A helical minibinder against a Corynebacterium XRE family transcriptional regulator

The starting design was a 78-residue minibinder that laid its first and third helices against an XRE family transcriptional regulator from Corynebacterium. All structures and binding effects described here were predicted by computation, not measured.

Target sequence: MMDTISAPRFRVRPGVLDHIMRTRRLQTEEQLAAALGTNVDRLGDMRAGAPVTARMALHIATLQGDGDFIAGYCEPIAA

Starting binder sequence: NEENDPPAVQFFQRLLLNLVVMYLRSQGFTIDDEDIPVIRRIVADTVREDMRAGGDDTNALVVRIVERARAYLRRAAQ

Here is the predicted structure of the unmutated complex.
């Protein structure tokens, strides 16, 4: 079996999505989903700890404007 | 040269570097200070390749960077 790389996956840390809502003055789940480029059902899954892609993790860090602090927003899921 | 890239590209490269390093450490790789400039160059070169190719898949870009950085780290550990 060749040792191939699985796509990296991440979990959004607790409280991060609510923090984004406060800092960007978003009041509804629909507004937050739009800001993240996703839908409300997917957002609910993310709140519950469902894996997200690297694209989403990067998007979250970009919205917060802090390129050095991505580990504060998302954590890698161990293989 | 990374310092010659547009500011928005430099910011994206910095995000990618931090994400890739965090991920590889979670996979059990040791990444010392001397490894960081090498991985930074891998990020910059791979991003430039992706931009020239009209890249539209950020997840595939990350996988490619991880594969290249992982290969470097395995060689460095010998």

Helix 1 supplied much of the interface. Its L15, L16 and L19 gathered around target L58, with F11 nearby on target G65 and G67, while M22, Y23 and S26 covered a patch formed by target P8, F10, A71 and P76. On helix 3, N59 hydrogen-bonded to the backbone of target A54 and R55, and V63, V66 and E67 followed the target's N-terminal loop. Salt bridges joined binder R14 to target D68 and binder R74 to target D3.

Trial 1, Y23M+E67M+R70K+R74N, ranked far lower than the starting design. On helix 1, M23 kept target P8 and added F10, but helix 3 lost the salt bridge to target D3 and the contacts of position 67 with target I5 and V63 with target A7. A looser hold on that loop may have contributed, though the four mutations could not be separated.

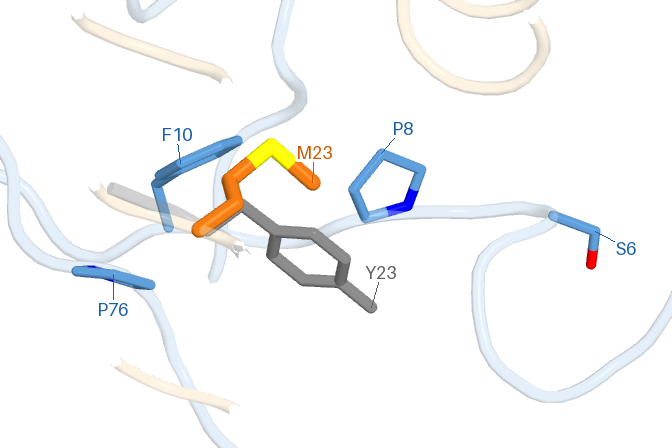
Y23M beside target P8, F10 and P76, with the old side chain gray, the new one orange and target residues blue. The close-ups each come from a single predicted structure, whose polar contacts are dashed; the description keeps to bonds found in a majority of the models.

In trial 2, L19Y+R70W, predicted affinity fell sharply. L19 had been nestled among target F10, L58 and I70, whereas R70 only grazed the N-terminal loop. The variant could not be placed reliably, so its contacts were unknown, but a bulkier ring with a polar hydroxyl plausibly fitted poorly in the leucine's hydrophobic site.

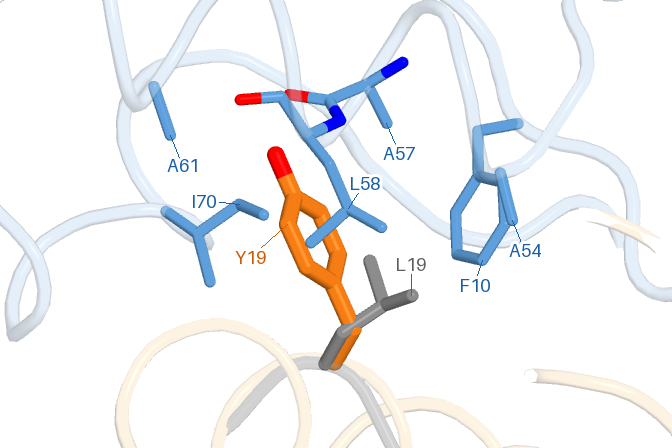
L19Y laid onto the earlier design's pose, among target F10, L58 and I70.

Trial 3 introduced L16I+V62I and left the ranking about the same. I16 rested on target L58 as leucine had, and I62 on helix 3 kept target A54 while also reaching L58. These conservative swaps preserved the hydrophobic surface, but the added contact brought no clear benefit, and neither was kept.

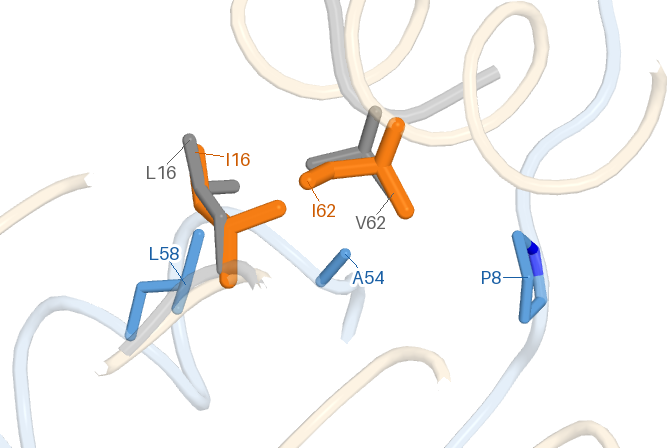
V62I and L16I with target P8, A54 and L58.

E67A, in trial 4, made little difference to predicted affinity. The glutamate had leaned on target I5, which alanine scarcely reached, and binder V62 picked up target P8. The long acidic side chain seemed to contribute little beside this nonpolar residue. The starting design remained the best so far.

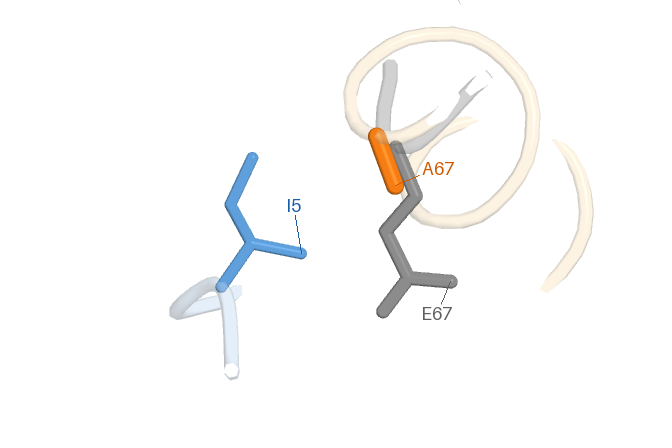
E67A next to target I5.

Trial 5 combined L15I+Y23K, for a large predicted loss. L15 had lain against target L58 and G67, and Y23 against target P8, but no dependable arrangement emerged for the variant. Branching close to the helix backbone at 15, or a charge facing a nonpolar patch at 23, could each have been responsible.

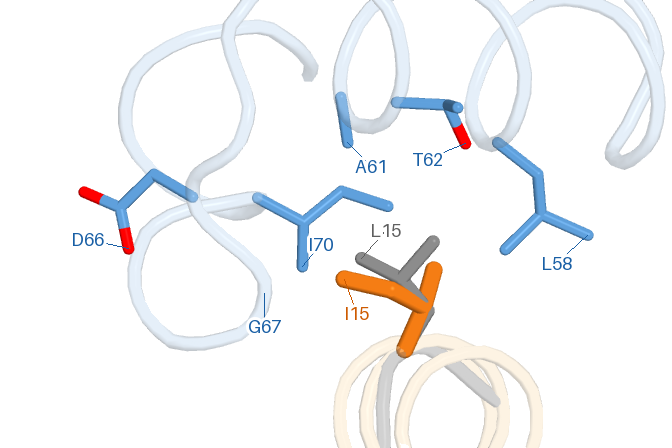
L15I superimposed on the earlier design's pose, near target L58, A61 and G67.

M22Q+R70T was predicted to weaken binding in trial 6. Q22 formed hydrogen bonds to the backbone of target A71 and C74 and still touched A71 and P76, but it gave up methionine's contact with target F10. Position 70 stayed marginal. The new bonds perhaps failed to repay the lost aromatic contact and the cost of stripping water from an amide, although R70T may also have mattered.

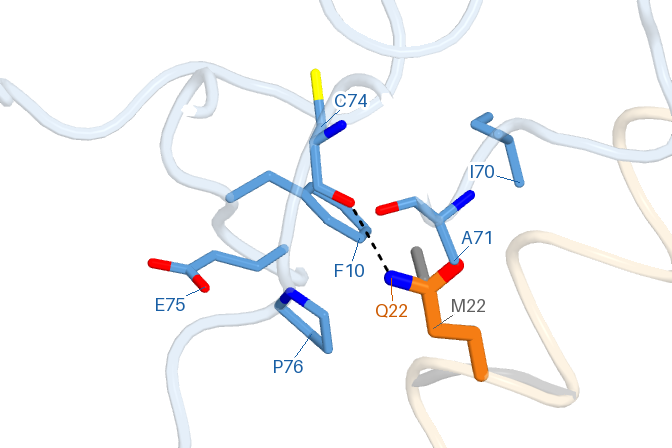
M22Q with target F10, A71, C74 and P76.

Trial 7, L19V+Q27K+N59H+E67R, ranked much worse. It shortened the central leucine that met target F10, L58 and I70, replaced the asparagine that bonded to the backbone of target A54 and R55, and put positive charges near both ends of the target chain. Without a trustworthy model of the complex, the loss could not be traced to any one change.

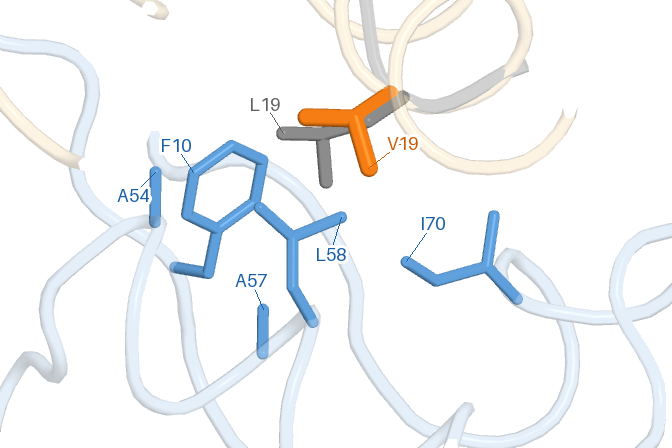
L19V overlaid on the earlier design's pose, with target F10, L58 and I70.

Trial 8 made the single mutation Y23W, and predicted affinity rose. Tyrosine had engaged only target P8, whereas the larger indole spanned P8, F10 and P76, and binder F11 and L15 both gained target T62. The broad ring apparently suited a hydrophobic patch assembled from distant parts of the target sequence. This became the best design so far.

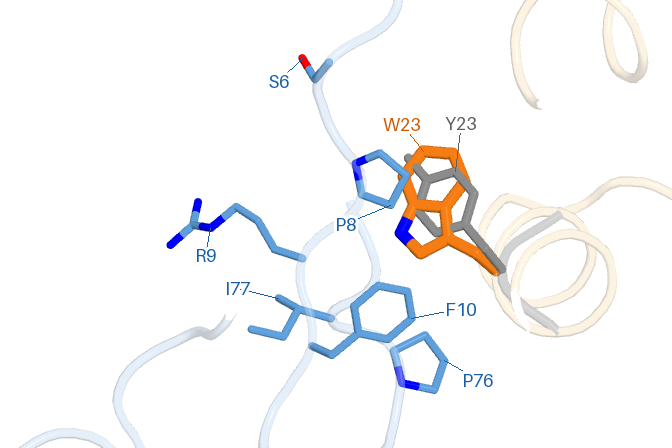
Y23W beside target P8, F10, P76 and I77.

Adding Q27S+R70I in trial 9 gave a predicted gain. Q27 had only brushed the target's C-terminal tail; the shorter serine hydrogen-bonded to the backbone of target A79, and W23 gained a bond to the backbone of target I77. R70, which in the Y23W model had paired with target D3 and rested on I5, became an isoleucine that hardly met I5. Binder L15 and L19 also added target A61 and A54, respectively. Closer pairing with the tail seemed the likelier explanation, but neither mutation was tried alone. Both were carried forward.

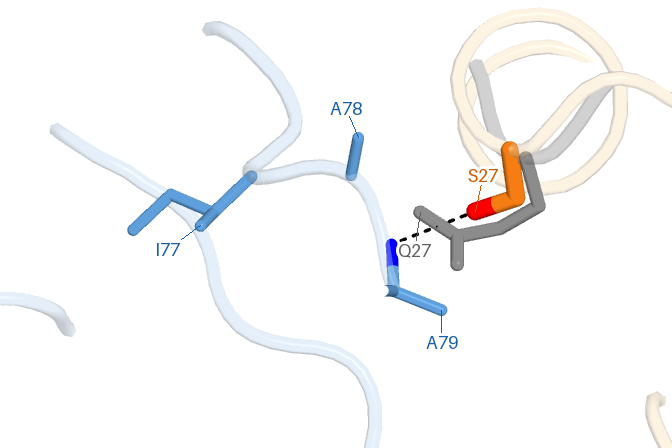
Q27S alongside target I77, A78 and A79.

Trial 10, L15S+L16A+N18K+T58V, ranked higher than the best design so far. The small S15 and A16 largely withdrew from target L58, while binder F12 came onto it, F11 reached target A61 and L19 reached target A57. K18 traded asparagine's hydrogen bond to the backbone of target G67 for contact with the acidic D68, which lost its salt bridge to binder R14. V58 lay on target R55 as threonine had. Trimming the leucines may have let their neighbours settle closer, though no single mutation could be credited. All four were kept.

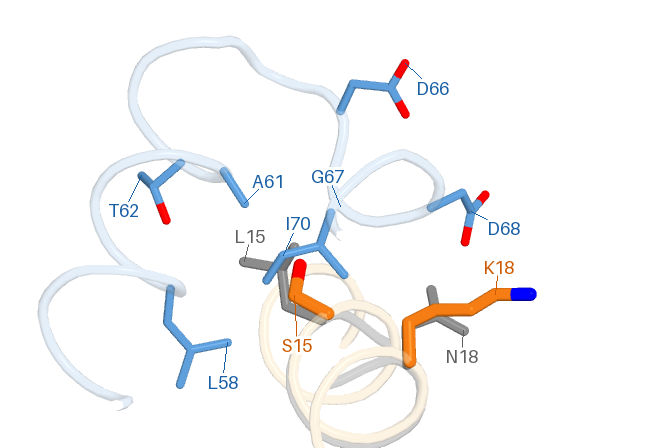
L15S and N18K with target L58, A61, G67 and D68.

With M22I in trial 11, predicted affinity held roughly level. Isoleucine retained target A71 and P76 but no longer met F10. That contact therefore seemed dispensable, at least with position 22 still aliphatic and binder L19 and W23 covering the same ring. Methionine stayed in the design.

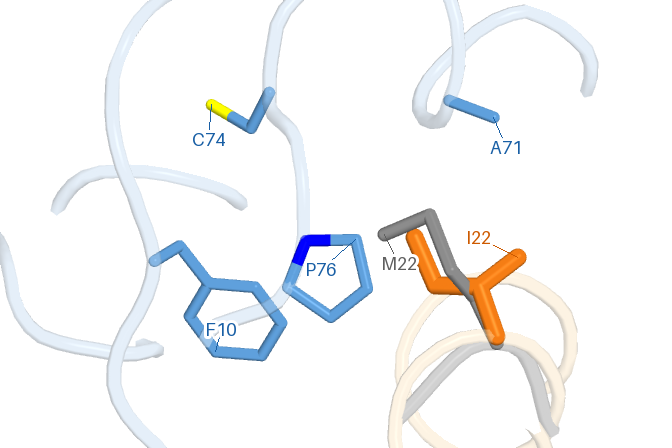
M22I near target F10, A71 and P76.

Trial 12 brought A16L+K18N+M22Y+R52E and a steep fall in predicted affinity. The two reversions restored contact with target L58 and the hydrogen bond to target G67, but the contacts recently gained by binder F11, F12 and L19 disappeared. Y22 hydrogen-bonded to target R13 and exchanged F10 for I70, while position 52 on helix 2 stayed off the interface. Extra bulk at 16 or 22 may have changed how helix 1 was seated.

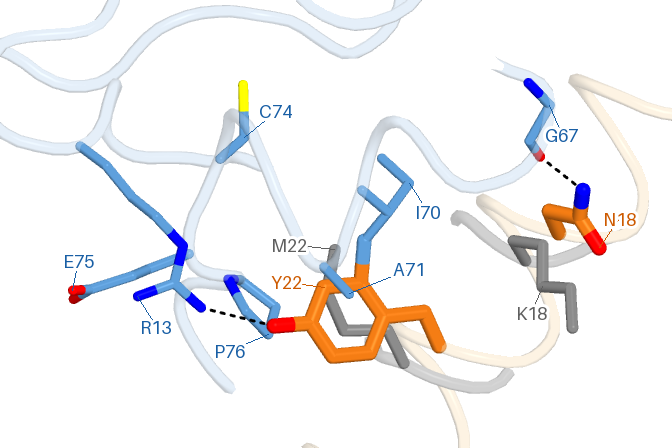
M22Y and K18N with target R13, G67, I70, A71 and P76.

In trial 13, F11Y+R14Q+S15H+E67P ranked far worse. F11 had fitted against target A61, T62 and the G65 to G67 loop, with S15 close by, and the variant yielded no reliable binding geometry. An added hydroxyl or imidazole could have crowded that region, and proline could have distorted helix 3, but these remained conjectures.

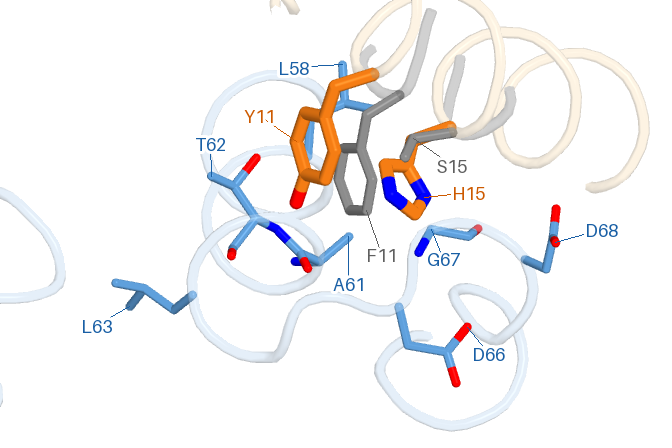
F11Y and S15H placed on the earlier design's pose, near target L58, A61, T62 and G67.

W23F+S27F, in trial 14, was predicted to weaken binding greatly. F23 held target P8 and F10 but lost P76 and A79 and, lacking the indole NH, the hydrogen bond to target I77. F27 touched target I5 and A79 but lost serine's backbone bond, and binder E67 came off target I5. New nonpolar contact apparently did not compensate for the lost hold on the tail.

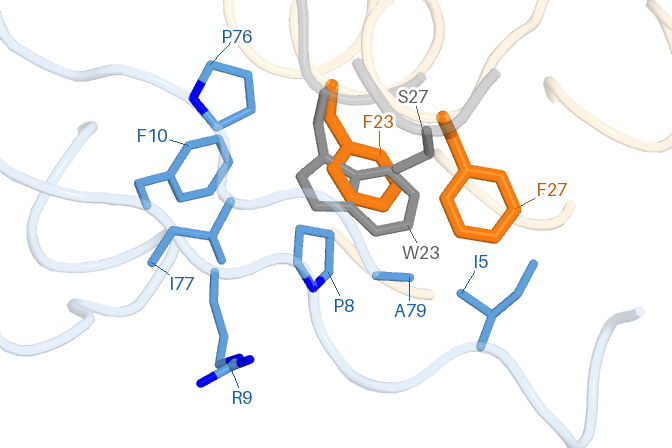
W23F and S27F among target I5, P8, F10, P76, I77 and A79.

Trial 15, M22T+W23Y+R41Q+V58I, produced a large predicted loss. T22 kept only target P76, Y23 kept only target P8 and F10, and the hydrogen bonds from binder positions 23 and 27 to the tail vanished. I58 still rested on target R55, and position 41 on helix 2 made no lasting contact either way. This pointed toward the changes at 22 and 23 without separating them.

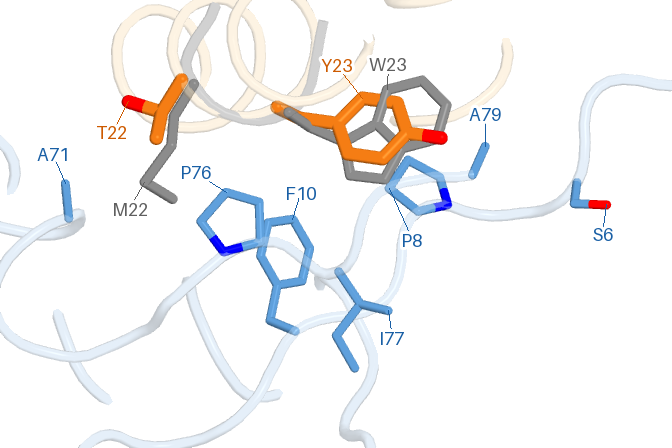
W23Y and M22T with target P8, F10, A71, P76 and I77.

Trial 16, R14G, left the ranking essentially unchanged. R14 had by then only a glancing contact with target D68, and glycine made none, so there was probably little to lose. The mutation was not adopted.

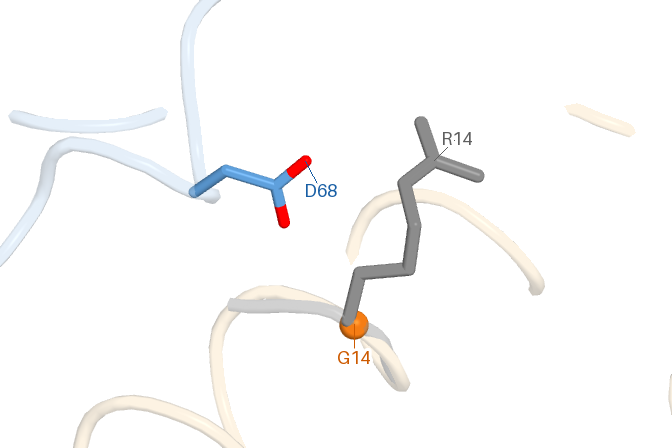
R14G beside target D68.

The best design overall came from trial 10 and carried L15S+L16A+N18K+Y23W+Q27S+T58V+R70I. It ranked far better than the start, and its interface was predicted with confidence.

Final binder sequence: NEENDPPAVQFFQRSALKLVVMWLRSSGFTIDDEDIPVIRRIVADTVREDMRAGGDDVNALVVRIVERAIAYLRRAAQ

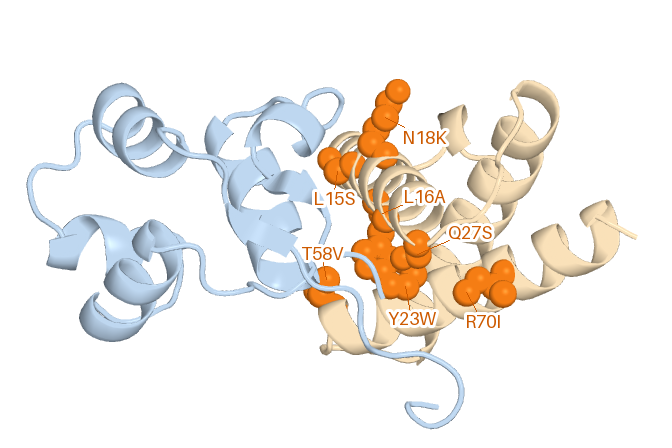
The whole final complex, with the target pale blue, the binder pale orange and side chains that differ from the start as orange spheres.

The predictions favored a binder whose first helix presented a few well-fitted hydrophobic side chains: F11 against target A61, T62 and the following loop, F12 and L19 around target L58, and methionine or isoleucine at 22 over target A71 and P76. The clearest preference was tryptophan at 23, the only gain isolated to one mutation, bridging target P8, F10 and P76. With serine at 27, both positions hydrogen-bonded to the backbone of the target's tail. Small residues at 15 and 16, lysine at 18 and valine at 58 were favored as a group. On helix 3, N59 held the backbone of target A54 and R55, while V58, V62, V63 and I70 supplied nonpolar packing; the charged side chains at 14 and 67 appeared dispensable where they were removed singly.

The predictions disfavored designs that replaced L19 or W23, put polar or aromatic residues at 22, or carried isoleucine or histidine at 15, although each of those changes came with other mutations. Extra contacts or hydrogen bonds did not by themselves raise predicted affinity, and the designs that ranked higher added them while keeping L19, M22 and W23 together on target F10.